Client: The site centres on a leucine in an exposed strand of the putative snRNP Sm-like protein from Methanothermobacter thermautotrophicus.

The target is: MIDVSSQRVNVQRPLDALGNSLNSPVIIKLKGDREFRGVLKSFDLHMNLVLNDAEELEDGEVTRRLGTVLIRGDNIVYISP

The starting 72-residue minibinder is: SLGDDVFVANPEESARDAREAIALLDSMIRTYERLLAERPSDRTRGKIAVAKELRGEFQRLHAAAIASGNLQ

Folding the sequences together gives this model.
């Protein structure tokens, strides 16, 4: 019944899940307790990201407005849609 | 400081790091072009267009930095 929806379009691969957030706000946490928020415009299989309207956060508060950024995926701890 | 893993395309932040950003965007674009060849997708075309546009911005910043004597 539930699973038998083998017609699910969403493959459970990480990149497919991230694709569902394309053009939507995401929160990015990097190692060293660095946090960013922005609109996800592009990404690849290494989790390199392009965000529009990006902002750096500290304790939930915006500390810098960065505009369009490229984030190297090496130090990403998580991405939250 | 943004560290070595966040790049912003503006003169104040990234002229010295533009080459690294360009290389990273080139790698992203190559991956997308391979994915398109295997599975055509408007989403993937959109990601390529965004990456190419940003690469152009960093390329311009890099060229400007060279023209002004590699200010840093």
């Amino acid at each position: 019944m539930i699973d038998v929806s083998s017609q699910r379009v969403n493959v459970q691969r990480p990149l497919d899940a991230l694709g569902n957030s394309l053009n939507s706000p995401v929160i990015i946490k990097l190692k060293g307790d660095r946090e960013f928020r922005g609109v996800l415009k592009s990404f690849d299989l290494h989790m390199n990201l392009v965000l529009n309207d990006a902002e750096e956060l500290e304790d939930g508060e915006v500390t810098r407005r960065l505009g369009t950024v490229l984030i190297r995926g090496d130090n990403i701890v998580y991405i939250s849609p | 400081s943004l560290g070595d893993d966040v790049f912003v395309a503006n003169p104040e932040e990234s002229a010295r790091d533009a080459r690294e950003a360009i290389a990273l965007l080139d790698s992203m674009i190559r991956t997308y072009e391979r994915l398109l060849a295997e599975r055509p997708s408007d989403r993937t075309r959109g990601k390529i267009a965004v990456a190419k546009e940003l690469r152009g911005e960093f390329q311009r910043l890099h060229a400007a930095a060279i023209a002004s004597g590699n200010l840093q």

Consultant: That leucine is target L70. The binder's strand pairs with its backbone, and both binder helices pack against it. Every structure and outcome here is computed, not measured. Each mutant is built on the baseline, the best design so far, and compared with it.

Client: What about G to Y at position 3, R to L at 43 and V to Y at 50? Binder G3 grazes target R34, R43 hydrogen-bonds to target G19's backbone, and binder V50 meets target K41, S42 and V50.

Consultant: Predicted affinity falls sharply, and no reliable complex emerges. Tyrosine may crowd the valine's spot, but the changes cannot be separated.

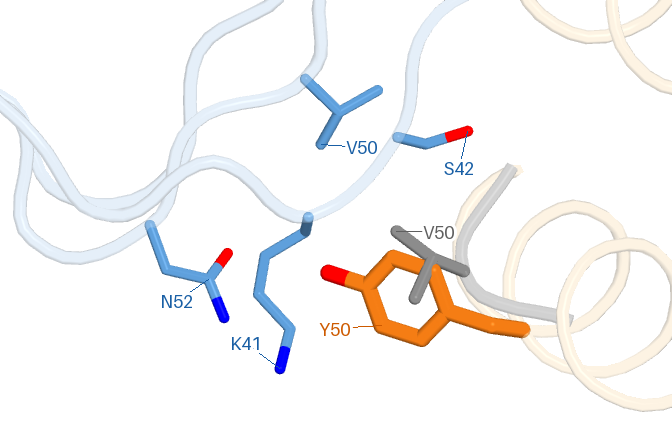
V to Y at position 50 beside target K41, S42, V50 and N52, with the old side chain gray, the new orange and target residues blue. Each close-up shows one of several predicted models, with close polar atoms joined by dashes; the text counts only contacts that most of the models share.

Client: And D to W at position 4, M to F at 28 and R to Y at 43? Binder D4 brushes target R72, M28 rests on target F43, D44 and N48, and R43 bonds to target G19.

Consultant: This mutant ranks far lower, with no convincing placement. A rigid ring might fit poorly where methionine can bend.

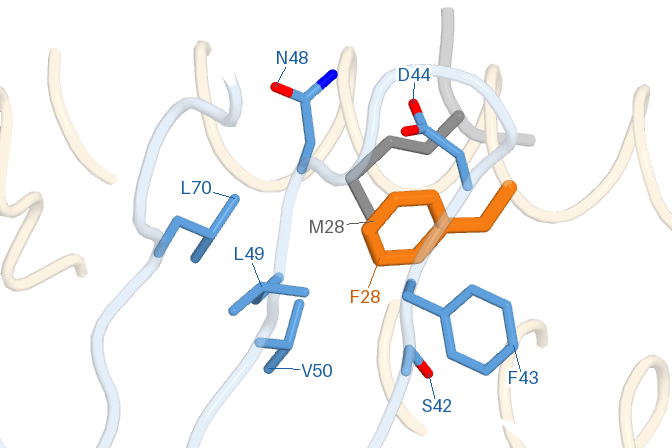
M to F at position 28, near target F43, D44 and N48.

Client: What of F to W at position 7, R to E at 39 and K to L at 47? Binder F7 pairs with target L70, R39 has no lasting partner, and K47 lies on target S42 and F43.

Consultant: Predicted affinity rises, and this becomes the baseline. W7 additionally reaches target R72, L47 adds target L22, and E39 stays free. Extra nonpolar packing plausibly outweighs hydrogen bonds lost at binder Y32 and R43.

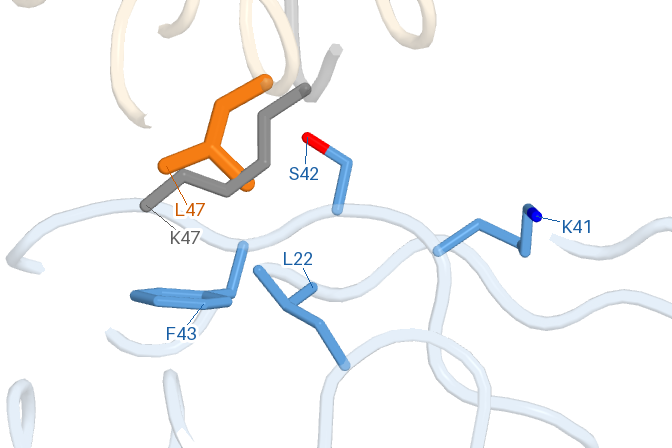
K to L at position 47, near target L22, S42 and F43.

Client: Consider V to S at position 6, A to I at 21 and M to Y at 28. On the target, these respectively touch F36 and I71, skim L70, and cover F43, D44 and N48.

Consultant: The predicted effect is strongly negative, leaving the pose uncertain. Serine may sacrifice hydrophobic packing, while the larger residues may crowd the first helix's contact face.

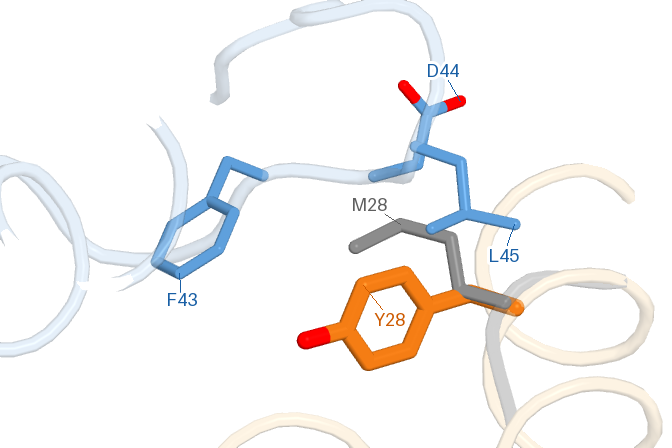
M to Y at position 28 near target F43, D44 and L45, with the old binder overlaid on the new pose.

Client: How about L to N at position 2, L to T at 24 and V to I at 50? Binder L2 touches target F36, R64 and L66; L24, target N48, L70 and R72; and binder V50, target K41, S42 and V50.

Consultant: Predicted affinity is much lower. N2 disengages and T24 loses target R72, while I50 keeps its partners. Losing both leucines probably costs more than a new salt bridge from binder E20 to target R72 repays.

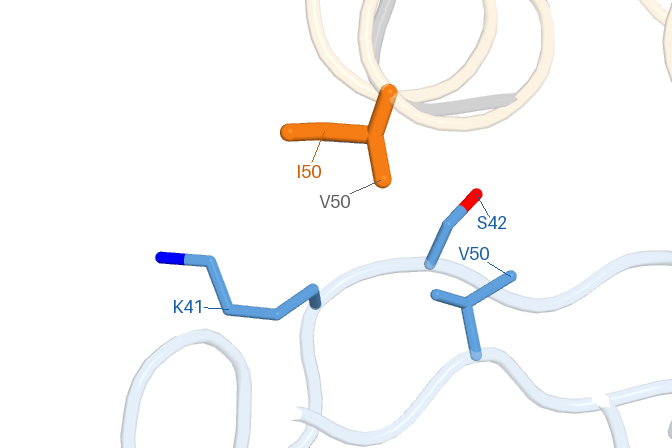
V to I at position 50, near target K41, S42 and V50.

Client: And D to Q at position 5, A to F at 21 and L to W at 54? Binder D5 salt-bridges target R34 and hydrogen-bonds to target R72 and N75. A21 skims target L70, and L54 meets target V50 and T68.

Consultant: By the model, this is far less likely to bind, and it finds no dependable pose. Glutamine lacks the salt bridge's charge, and the rings may be too bulky.

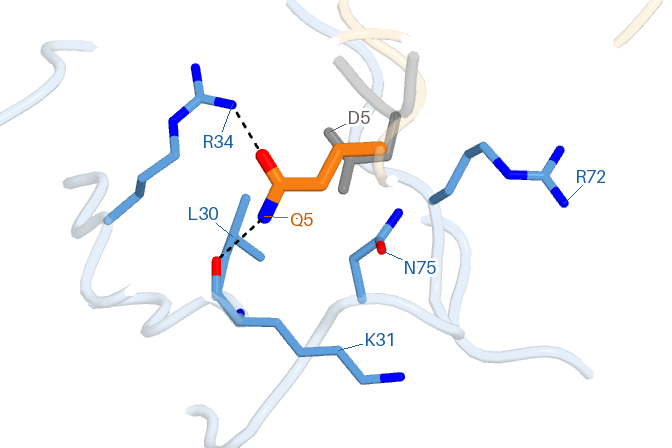
D to Q at position 5, near target R34, R72 and N75.

Client: What about L to M at position 24 and A to L at 51? Binder L24 contacts target N48, L70 and R72, and A51 just reaches target S42.

Consultant: It ranks lower. L51 settles against target S42, but M24 loses target N48 and binder M28 loses target F43, suggesting the first helix sits less well.

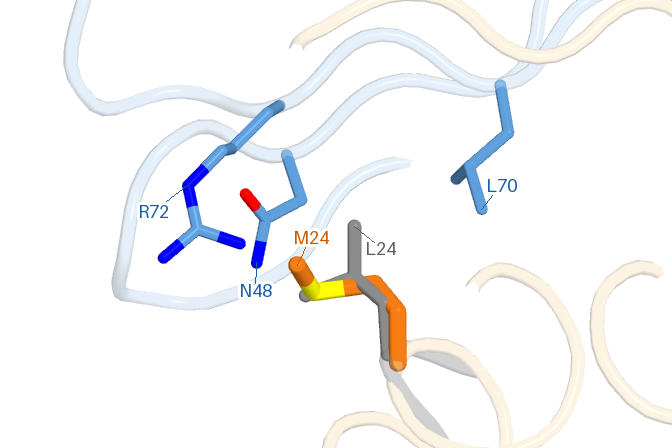
L to M at position 24, near target N48, L70 and R72.

Client: Take D to V at position 5 and M to S at 28. The aspartate engages target R34, R72 and N75, the methionine target F43, D44 and N48.

Consultant: Predicted affinity falls steeply, without a trustworthy complex. Valine cannot form a salt bridge and serine fills little space, so either could be responsible.

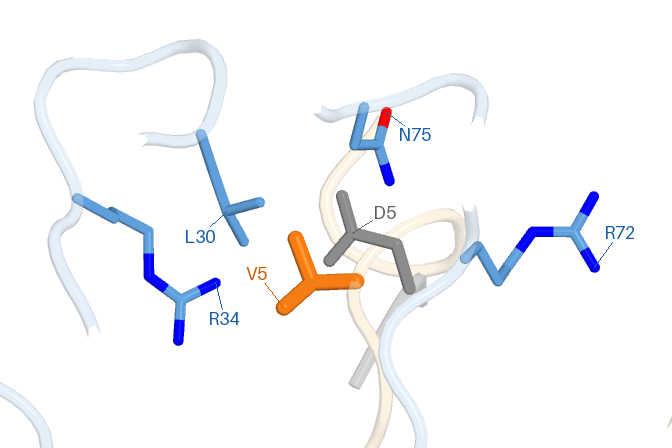
D to V at position 5, near target R34, R72 and N75.

Client: And Y to L at position 32 with R to M at 43? Binder Y32 packs and hydrogen-bonds with target F43 and D44. R43 now salt-bridges target D16 and touches target G19 and L22.

Consultant: The predicted effect is positive, giving a new baseline. L32 rests on target D44, and M43 on target L22 and F43. The polar bonds go, so nonpolar packing may suit this patch better, though neither change is isolated.

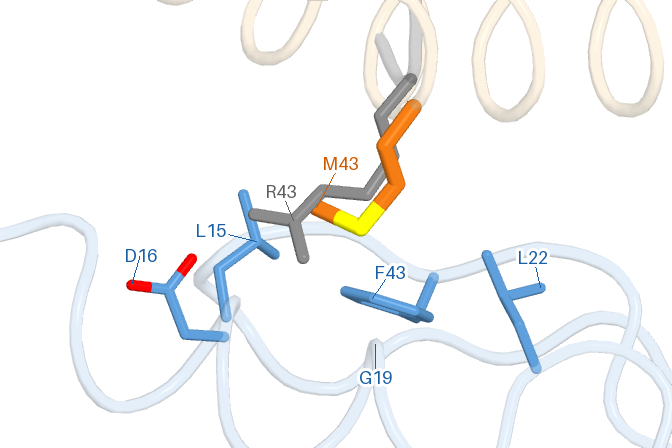
R to M at position 43, near target D16, G19, L22 and F43.

Client: What of S to K at position 1 and M to H at 43? Binder S1 brushes target R64, and M43 meets target L22 and F43.

Consultant: Predicted affinity is about level, so the baseline stays. K1 has no stable partner, and H43 touches target G19 and L22, perhaps an even trade.

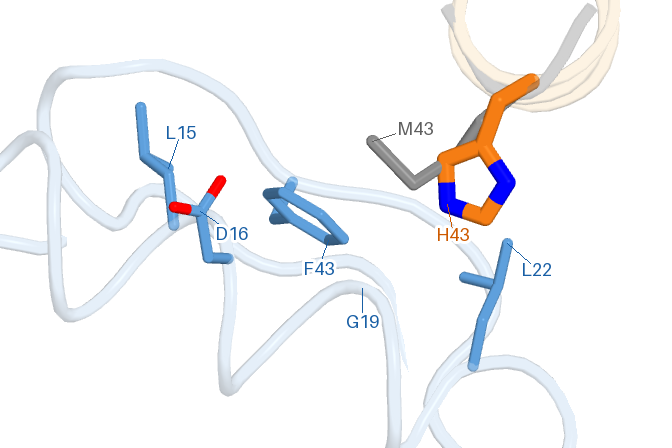
M to H at position 43, near target G19, L22 and F43.

Client: How about E to G at position 12 and D to R at 26? Neither consistently touches the target.

Consultant: Predicted affinity is slightly higher, and both changes carry forward. The new residues also lack steady target contacts, so the interface doesn't explain the gain.

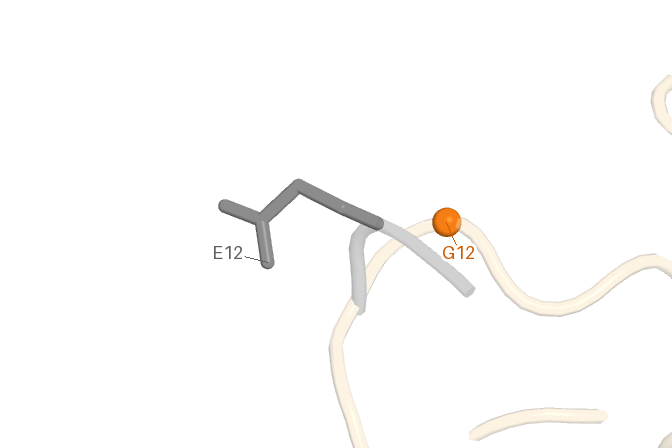
E to G at position 12, with no target residue near enough to draw.

Client: And N to S at position 10 with M to I at 28? Binder N10 grazes target L66, and M28 covers target F43, D44 and N48.

Consultant: It ranks about the same and isn't kept. S10 is free, and I28 retains target D44 and N48. A medium-sized hydrophobic residue seems sufficient there.

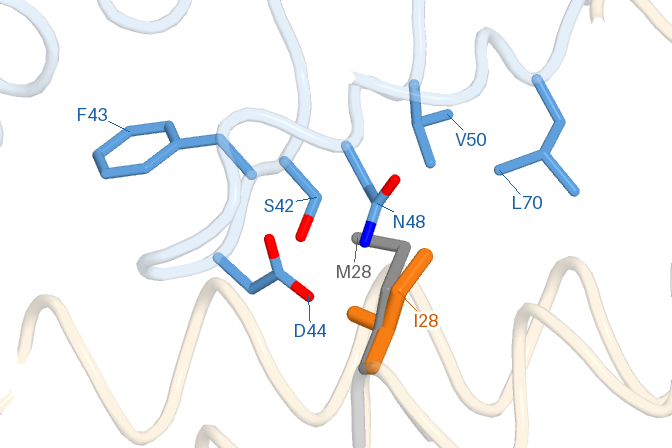
M to I at position 28, near target F43, D44 and N48.

Client: Consider W to F at position 7 and E to D at 53. Binder W7 lies on target L70 and R72, while E53 has no regular partner.

Consultant: The predicted effect is roughly neutral, and the baseline stands. F7 loses target R72 but keeps its packing and backbone bond with target L70, and D53 stays free. Tryptophan's extra reach appears dispensable.

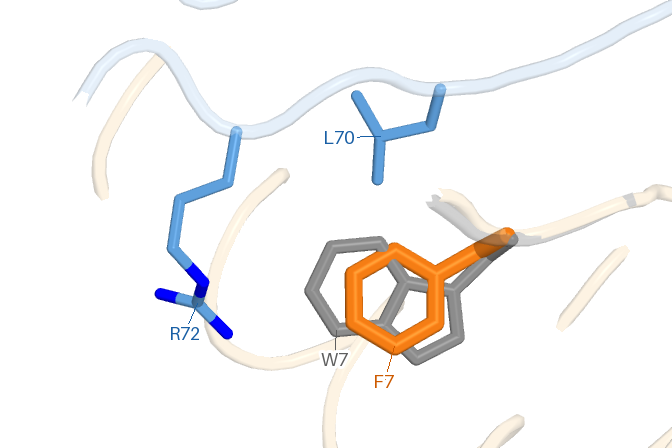
W to F at position 7, near target L70 and R72.

Client: What about V to Y at position 6, V to W at 8 and L to Q at 35? Binder V6 touches target F36 and I71, V8 touches target L66 and V69, and L35 skims target L15.

Consultant: The mutant ranks far lower, with no credible docking. Large rings may keep the strands from lying close enough to pair.

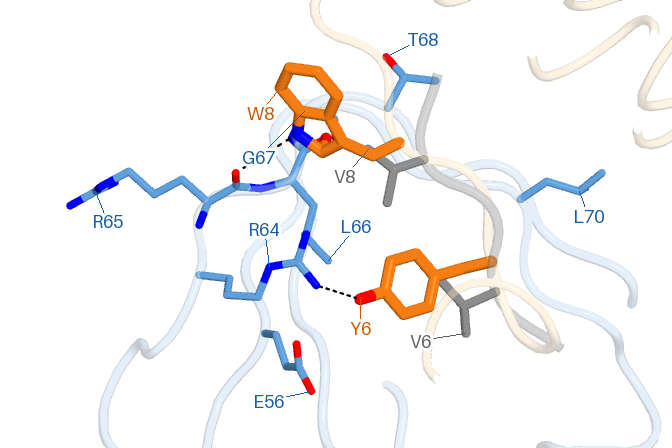
V to Y at position 6 and V to W at 8, near target R64, L66, T68 and L70.

Client: And L to W at position 2, A to Y at 9 and L to H at 47? Binder L2 meets target F36 and L66, A9 pairs with target T68's backbone, and L47 covers target L22, S42 and F43.

Consultant: Predicted affinity falls. Yet W2 adds target E56 and R64, Y9 keeps its pairing, and H47 adds hydrogen bonds to target S42 and F43. Binder M43 loses target F43, and burying polar histidine may be costly, but the contacts give no clear answer.

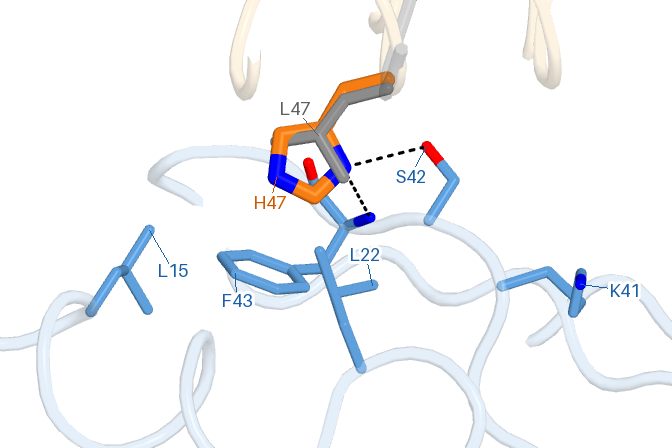
L to H at position 47, near target L22, S42 and F43.

Client: Take W to I at position 7, N to Y at 10 and T to L at 31. Binder W7 pairs with target L70 and touches target R72, N10 grazes target L66, and T31 meets target L45.

Consultant: The predicted effect is strongly negative. I7 loses the pairing and faces target F36, V69 and I71, and binder D5 loses its salt bridge. Y10 is free, while L31 adds target D44 and H46. The strand seems to slip out of register.

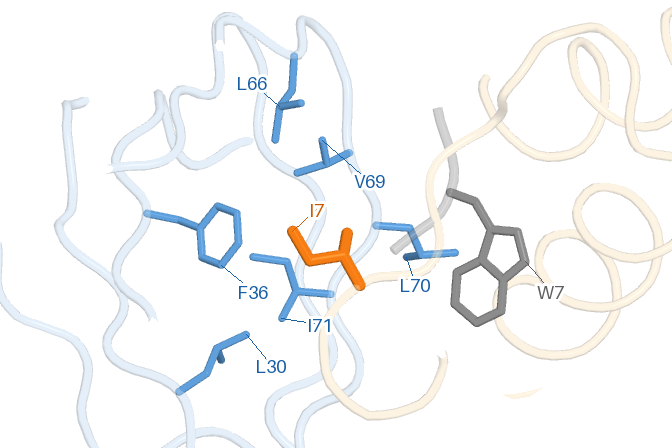
W to I at position 7 near target F36, V69, L70 and I71, with the old binder overlaid on the new pose.

Client: What of W to F at position 7 with E to R at 39? Binder W7 rests on target L70 and R72, and E39 now salt-bridges target R13.

Consultant: Predicted affinity hardly moves, so the baseline remains. F7 holds target L70, and R39 touches target Q12. That salt bridge apparently matters little.

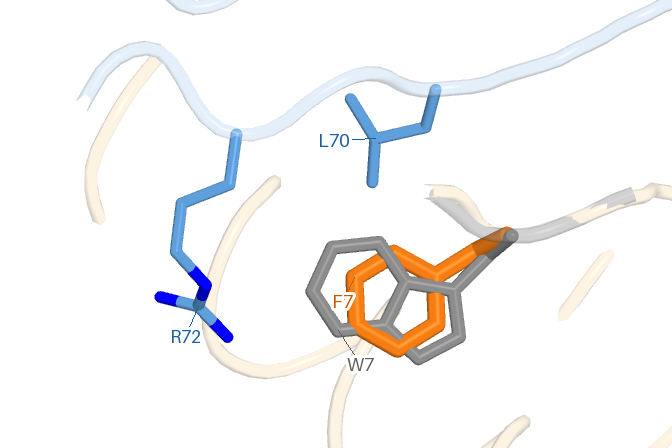
W to F at position 7, beside target L70 and R72.

Client: Which design ranks highest overall?

Consultant: The current baseline, which ranks far higher than the start. It carries W7, G12, R26, L32, E39, M43 and L47.

Its sequence is: SLGDDVWVANPGESARDAREAIALLRSMIRTLERLLAEEPSDMTRGLIAVAKELRGEFQRLHAAAIASGNLQ

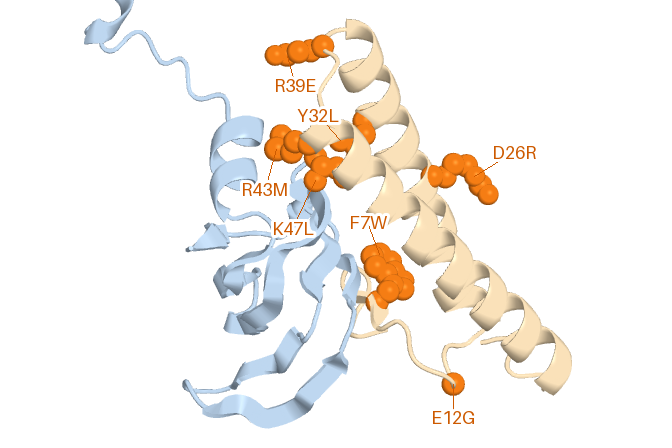
The whole final complex, with the target pale blue, the binder pale orange and side chains that differ from the start as orange spheres.

Client: So what does this target want?

Consultant: The predictions favor a binder strand paired with target T68 and L70, with F or W at position 7 between compact valines. Ahead of it, they favor binder L2 against target F36 and L66, and binder D5 opposite target R34.

On the binder's helices, they favor moderate hydrophobic residues: leucine at 24 and 54, M or I at 28, valine at 50, and L32 alongside M or H at 43. Leucine at 47, against target L22 and F43, probably helps, since reversing its companion changes makes little difference.

Because the changes come in groups, these preferences are inferences. The predictions argue against bulky rings at binder positions 6, 8, 28, 50 and 54, small polar replacements for hydrophobic anchors, and removing the charge at position 5.